# A helical minibinder against a Corynebacterium SRPBCC protein, swap by swap

The starting design was a 73-residue minibinder that rested its first and third helices against an SRPBCC family protein from Corynebacterium. All structures and binding effects here were predicted by computation, and none was measured experimentally.

Target sequence: MSTTENTSTNTTNFADTADGADHWKVSNSVDINAAAEHVYDLISDVTRTGEWSPTCKWCEWLGEAGKVGSRFKGHNETPERTWETESEVVAADRPHEFAWVVGPDAVEGGFVRWGYRVEEIDAGTRLHEDWDFHQPGRDAFFKKWGDRGASEAEERRNSAIKGIPETLAAIKKVAESGK

Starting binder: GKRPREELREDFDRRFDLLADQLGDDDADDPEVREAAREVADDVIDRYYAGEFPSEAAARHELFLLFVEIIAQ

Predicted complex (target, then binder):
Amino acid sequence: MSTTENTSTNTTNFADTADGADHWKVSNSVDINAAAEHVYDLISDVTRTGEWSPTCKWCEWLGEAGKVGSRFKGHNETPERTWETESEVVAADRPHEFAWVVGPDAVEGGFVRWGYRVEEIDAGTRLHEDWDFHQPGRDAFFKKWGDRGASEAEERRNSAIKGIPETLAAIKKVAESGK
Amino acid sequence: GKRPREELREDFDRRFDLLADQLGDDDADDPEVREAAREVADDVIDRYYAGEFPSEAAARHELFLLFVEIIAQ
């Protein structure tokens, strides 16, 4: 309750864990001056991911494209590492939602779910990007890293917090340029 | 129908590397670790063809759990 004035500064200590928010879900959004269908067609074409991802340089469909059950490969680079990911599409509801799970299959309990939600607004589109670190992935971090599992998982959360706004800003630029 | 065995072997071998990368495990290149991973992948493929899983996705999920056990050693 907010009646105790000396318990904290106004946000940080209470926002992390105490209020019951799902710590392992991160989202942000951007408003785009473009039609929802155009935005959906951009973000659901995984082969264009390199135009806006700070780390994923290219993606390639592994078989049928663009529908629930479709699989794709991603090639990722940072100055420190090069690695590949594979993903399965779990939502492809044009123009509203495109989402995928990195790692195993579409069964709830994969490693990480990423997704875009596309909302029509008066002046265009509000595009949300969602990240959800699923329990099987978190359990794997704990099993691998023991007591350090929480900090390793937290670094992945921090990367999403930083990377989602960057990705959304880049998508906005592409969508509004018509390129 | 079930994917050809050779295709599954390539896919399952690759999944070990993907998981090790996701977990940040630099020791996954150890020959004994890689041999254990291959043995597990072969076992899951055998069980999949024997009908022990309701789907390929279920087989891949079991593979994931077993690979985590290998990596955590």

On binder helix 1, R14, L18 and D21 lay along a target strand, while L19, Q22 and L23 gathered around target F111. The following loop and helix 3 met a target helix bearing A140, K143 and K144. Each trial made one or more swaps in the baseline, the best design up to that point.

## The end of helix 1

Trial 1 swapped G to S at position 24, a loop residue that grazed target W145 and R156. Predicted binding was essentially unchanged, so the baseline stayed. The serine hydrogen-bonded to target R156, perhaps gaining little over the water it replaced.

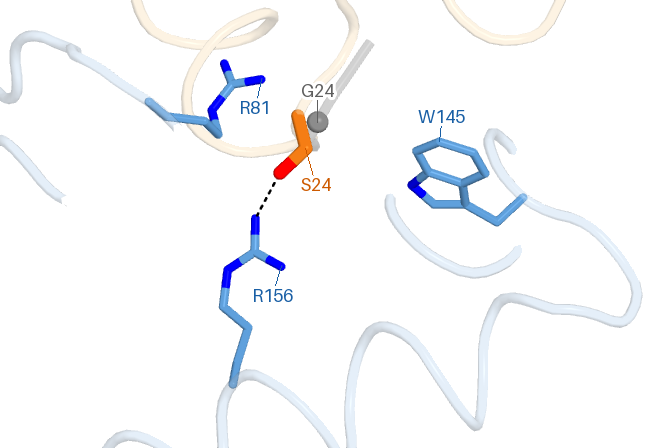
G to S at position 24 near target R81, W145 and R156, with the old residue in gray, the new in orange and the target's in blue. Each close-up shows one of several predicted models, with close polar atoms joined by dashes; a bond that most other predictions lack is treated as absent in the text.

Trial 2 changed L to Y at position 23. The leucine nestled against target F111, A140 and F141, and its backbone hydrogen-bonded to target W145. Predicted affinity fell sharply. The variant could not be placed reliably on the target, so crowding by the larger ring was only a possible explanation.

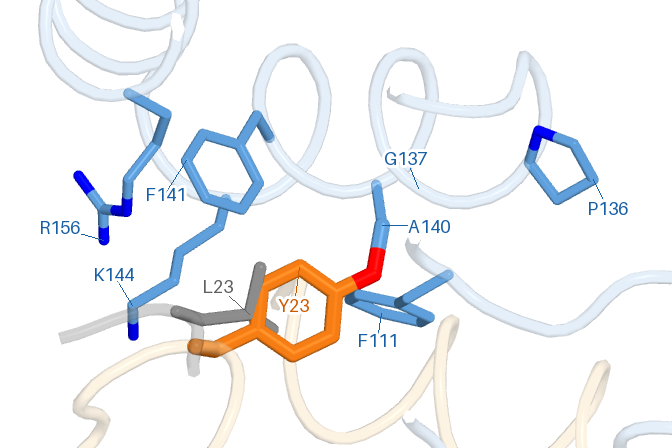
L to Y at position 23, among target residues including F111, A140 and F141.

Trial 3 swapped D to G at position 21, where the aspartate leaned on target W83 and made a backbone hydrogen bond to target R81. Predicted binding improved, and G21 entered the baseline. The backbone bond survived, and binder Q22 gained a hydrogen bond to the backbone of target G103. Removing the side chain may have let the helix settle more comfortably.

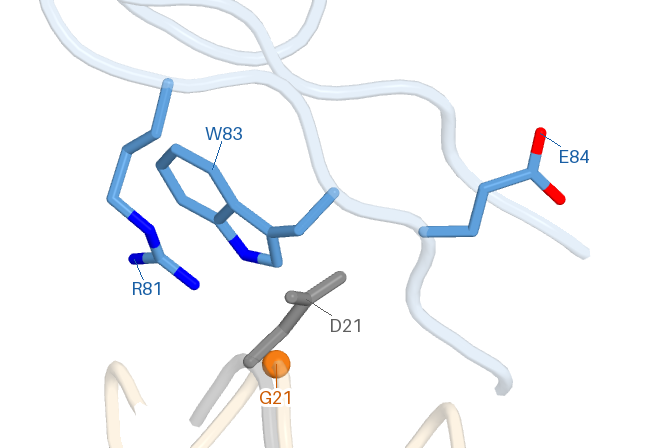
D to G at position 21, beside target R81, W83 and E84.

## The two contact helices and the loop

Trial 4 combined L to F at position 18, E to Y at position 69 and A to D at position 72. The leucine had rested on target T85 and E86, while the glutamate brushed target K143 and the alanine sat against it. The combination was predicted to be very damaging. No dependable bound structure emerged, and no single swap could be blamed.

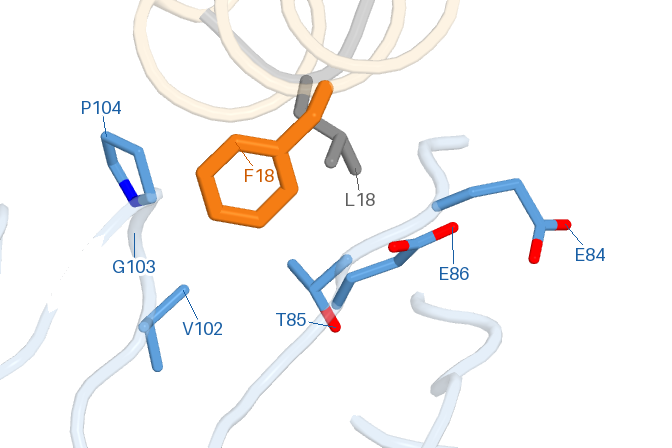
L to F at position 18, with target residues including T85, E86 and P104.

Trial 5 changed R to K at position 15, I to M at position 71 and A to L at position 72. The arginine formed a salt bridge with target D105, close to the positive target R71. The isoleucine held target K144 through packing and a backbone hydrogen bond, and the alanine touched target K143.

This variant underperformed badly in silico. Binder K15 touched target D105 without the salt bridge, M71 kept only its backbone bond, and L72 reached target K143 and K144. Binder Q22 and F64 lost contact with target G103 and P104, respectively, suggesting that the swaps together had shifted the fit.

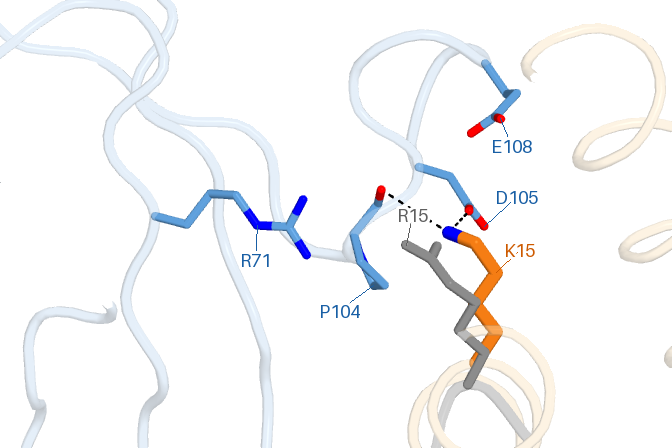
R to K at position 15, near target R71, P104, D105 and E108.

Trial 6 swapped I to L at position 71, again replacing the isoleucine that lay against target K144. Predicted affinity rose, and L71 was carried forward. It kept the backbone bond but gave up the packing, while binder L23 now reached target K144. The different branching may have let that lysine lie closer to helix 1.

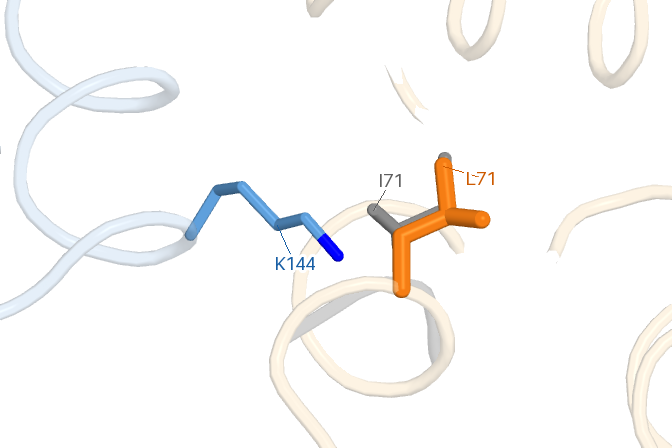
I to L at position 71, next to target K144.

Trial 7 brought together D to S at position 25, F to H at position 67 and I to V at position 70. Only the aspartate had a consistent target partner, K144, which it met through packing and a salt bridge. The set was predicted to be advantageous, and all three swaps joined the baseline. Binder S25 hydrogen-bonded to target K144, and binder D27 took over the salt bridge. That arrangement may have suited the lysine, although H67 and V70, still without lasting target contacts, could have acted through the binder's fold.

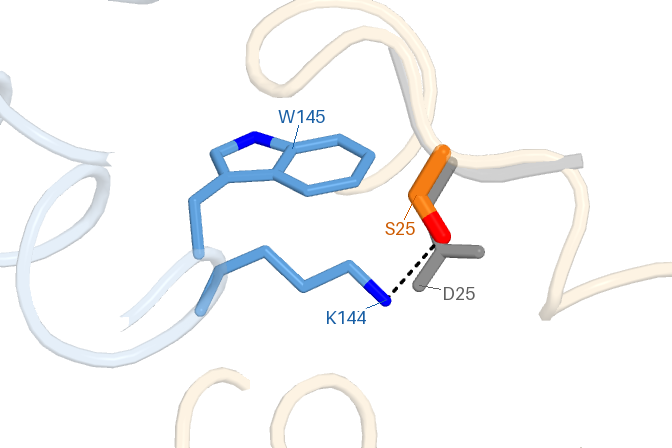
D to S at position 25, with target K144 and W145.

Trial 8 changed R to N at position 15, V to L at position 68 and L to F at position 71. The arginine now only skimmed target P104 and D105, the valine sat on target A140 and K143, and the leucine's backbone bonded to target K144. Predicted binding stayed about level, and the swaps were not kept. N15 made no lasting contact, while L68 and F71 preserved their predecessors' interactions. Gains elsewhere, such as binder F64 against target V107, may have offset losses such as binder L19 against target P104.

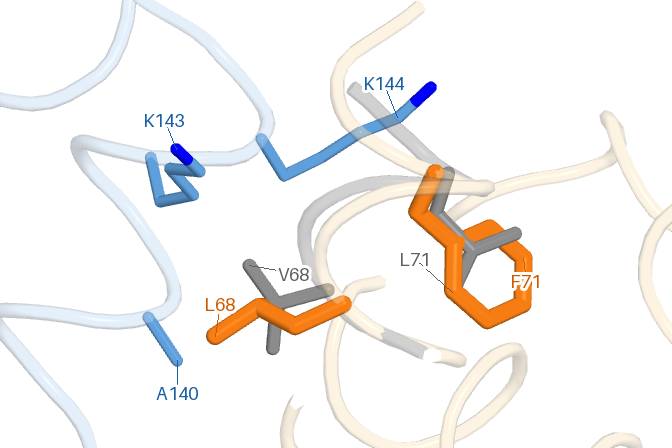
V to L at position 68 and L to F at position 71, beside target A140, K143 and K144.

Trial 9 swapped H to L at position 61, where the histidine lay against target V107. The swap was predicted to be tolerated, without displacing the baseline. The leucine only brushed target A106. Binder F64 picked up target V107 while helix 1 lost some packing, apparently an even trade.

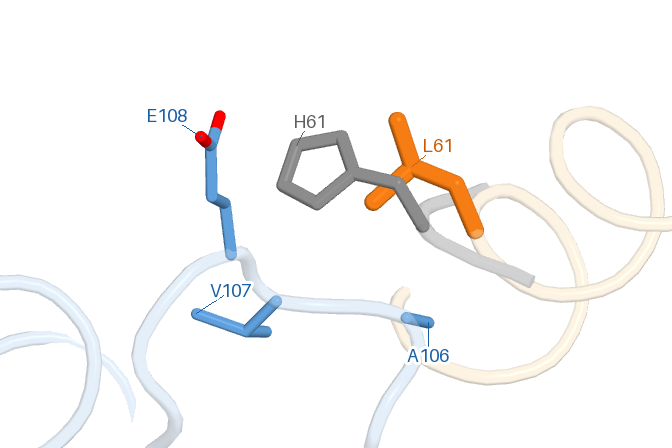
H to L at position 61, near target A106, V107 and E108.

## Along the target's helix and strands

Trial 10 combined L to Y at position 23, G to S at position 24 and V to L at position 68. The leucine was surrounded by target F111, A140, F141 and K144. The glycine grazed target R81, W145 and R156, and the valine met target A140 and K143.

Predicted binding was greatly reduced. Y23 hydrogen-bonded to the backbone of target A140 but lost target F111 and the backbone bond to target W145. S24 found no regular partner, and L68 retained only target K143. Tyrosine was the likeliest cause, since it had fared similarly alone in trial 2.

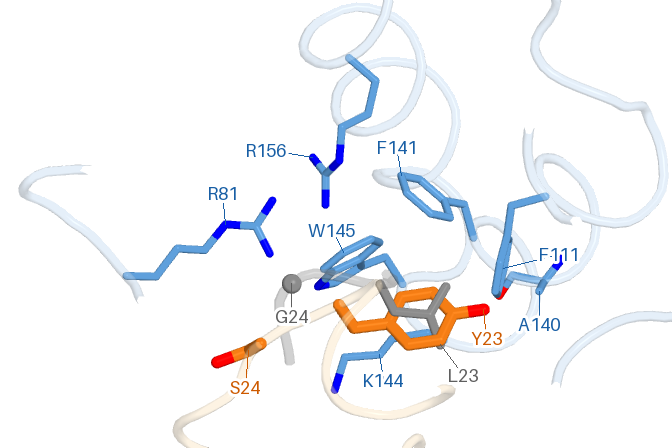
L to Y at position 23 and G to S at position 24, with target residues including F111, A140, F141 and W145.

Trial 11 changed E to D at position 69, shortening a side chain that lay along target K143 and formed a salt bridge with it. Predicted affinity hardly moved, so E69 remained. Aspartate lost the packing but kept the bridge, suggesting that either acid could serve.

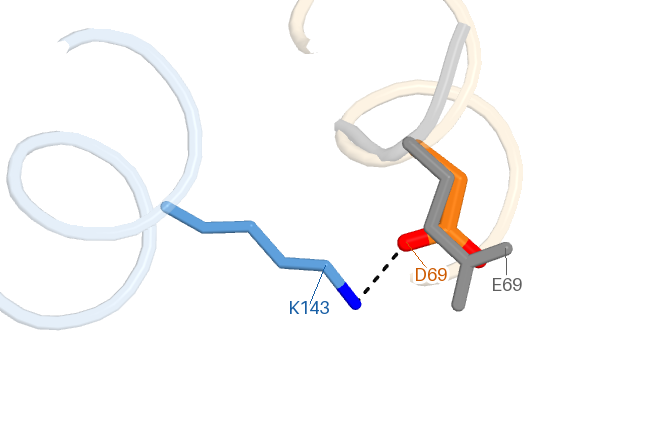
E to D at position 69, beside target K143.

Trial 12 swapped L to K at position 18, whose leucine by now covered target E84, T85, E86 and P104. This was expected to hurt binding severely. Lysine touched just the two glutamates and formed no salt bridge, while binder R14 and L19 also lost packing. Despite the nearby acids, the site seemed to favor a compact, nonpolar side chain.

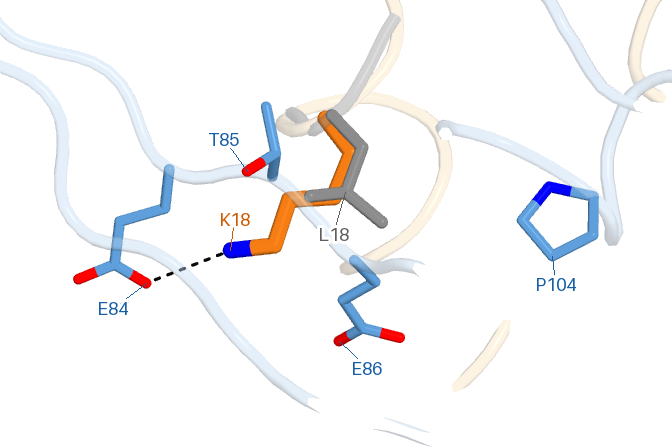
L to K at position 18, with target E84, T85, E86 and P104.

Trial 13 changed L to E at position 23, amid target F111, A140, F141 and K144. Predicted affinity dropped steeply. The bound arrangement was too uncertain to interpret, but burying a charge against aromatic rings would plausibly be costly.

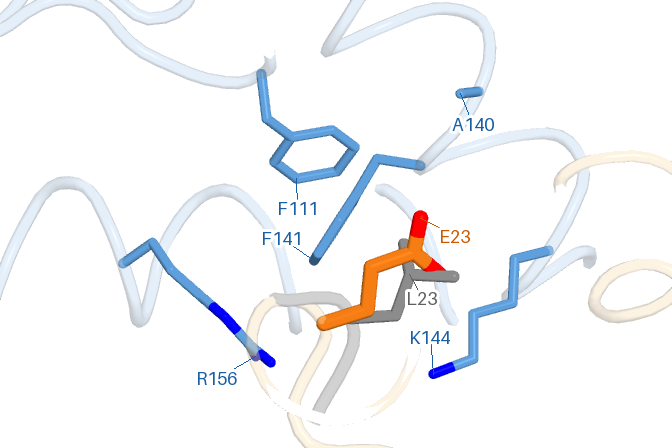
L to E at position 23, near target F111, A140, F141, K144 and R156.

## The binder's loop and position 61

Trial 14 swapped S to M at position 25, replacing the serine that hydrogen-bonded to target K144. Predicted binding was reduced. Methionine lay against that lysine, which lost its packing with binder L23 and its salt bridge with binder D27. Nonpolar contact seemed a poor substitute for that network.

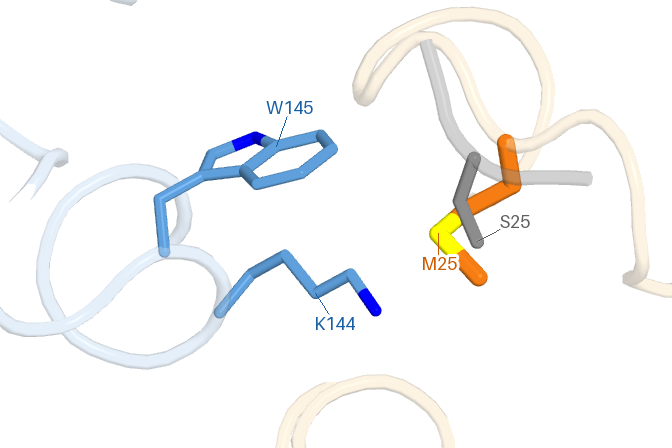
S to M at position 25, beside target K144 and W145.

Trial 15 changed S to W at position 25, replacing the same partner of target K144. It underperformed the baseline in silico. Tryptophan scarcely reached the lysine, and binder D27 again lost its bridge, suggesting that bulk here disturbed the loop's polar contacts.

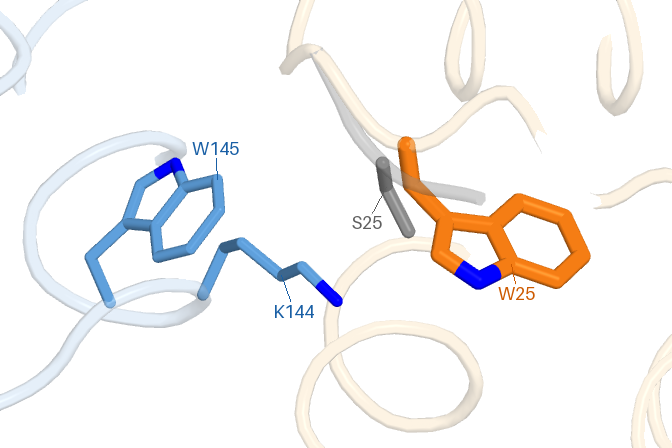
S to W at position 25, beside target K144 and W145.

Trial 16 swapped G to E at position 24, where glycine lightly touched target R81, W145 and R156. The swap was expected to make little difference and was not retained. Glutamate rested against target R81 and F141, but repulsion from the nearby target E152 may have cancelled any benefit.

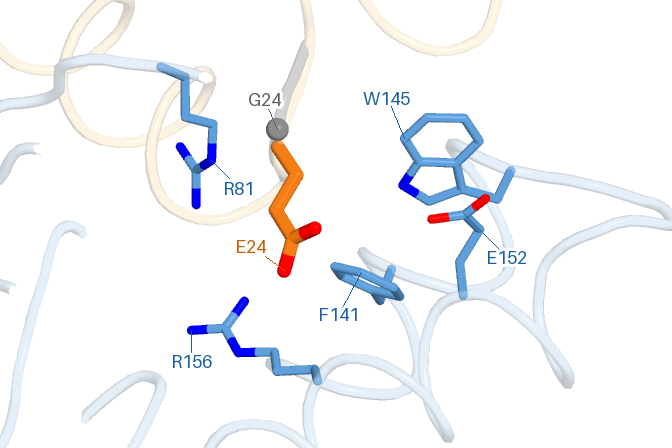
G to E at position 24, among target R81, F141, W145, E152 and R156.

Trial 17 changed H to R at position 61, the histidine resting on target V107. Predicted binding was about the same, and the baseline stood. Arginine reached target E108 instead. Binder R15 gained a hydrogen bond to the backbone of target P104 as binder S25 lost its bond to target K144, possibly balancing out.

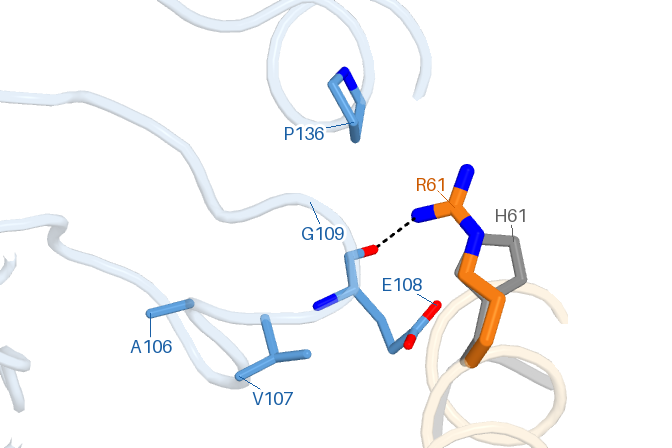
H to R at position 61, with target residues including A106, V107 and E108.

## The whole interface

The best design was the one from trial 7, carrying G21, S25, H67, V70 and L71. It far outperformed the start in silico, and its interface was modelled with confidence.

Final binder: GKRPREELREDFDRRFDLLAGQLGSDDADDPEVREAAREVADDVIDRYYAGEFPSEAAARHELFLLHVEVLAQ

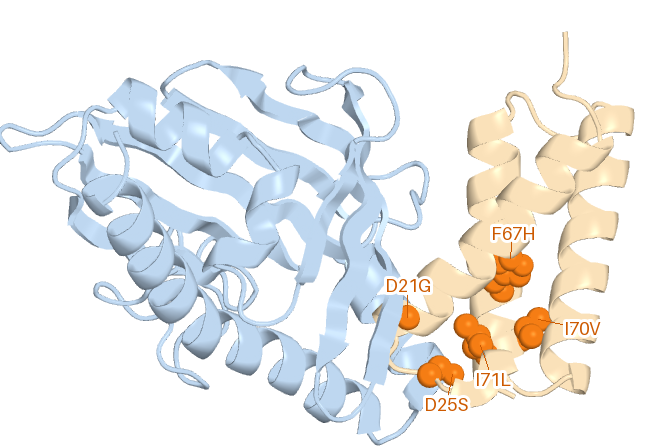
The final complex, with the target in pale blue, the binder in pale orange and side chains that differ from the start as orange spheres.

On helix 1, the predictions favored leucine at position 18, against the target's strand and P104, and at position 23, against target F111, A140 and F141. They also preferred glycine to aspartate at position 21, where the backbone supplied the hydrogen bond. Binder R14 paired with target E86, and binder L19, Q22 and F64 surrounded target F111, though none of these was varied.

Around target K144, the favored arrangement was a small polar side chain at binder position 25, an acid at 27 and leucine at 71. Target K143 was met by nonpolar binder V68 and A72 and by either acid at 69. Binder positions 24 and 61 tolerated each single swap tried. The choices the predictions argued against most directly were lysine at 18, tyrosine or glutamate at 23, and bulky nonpolar side chains at 25.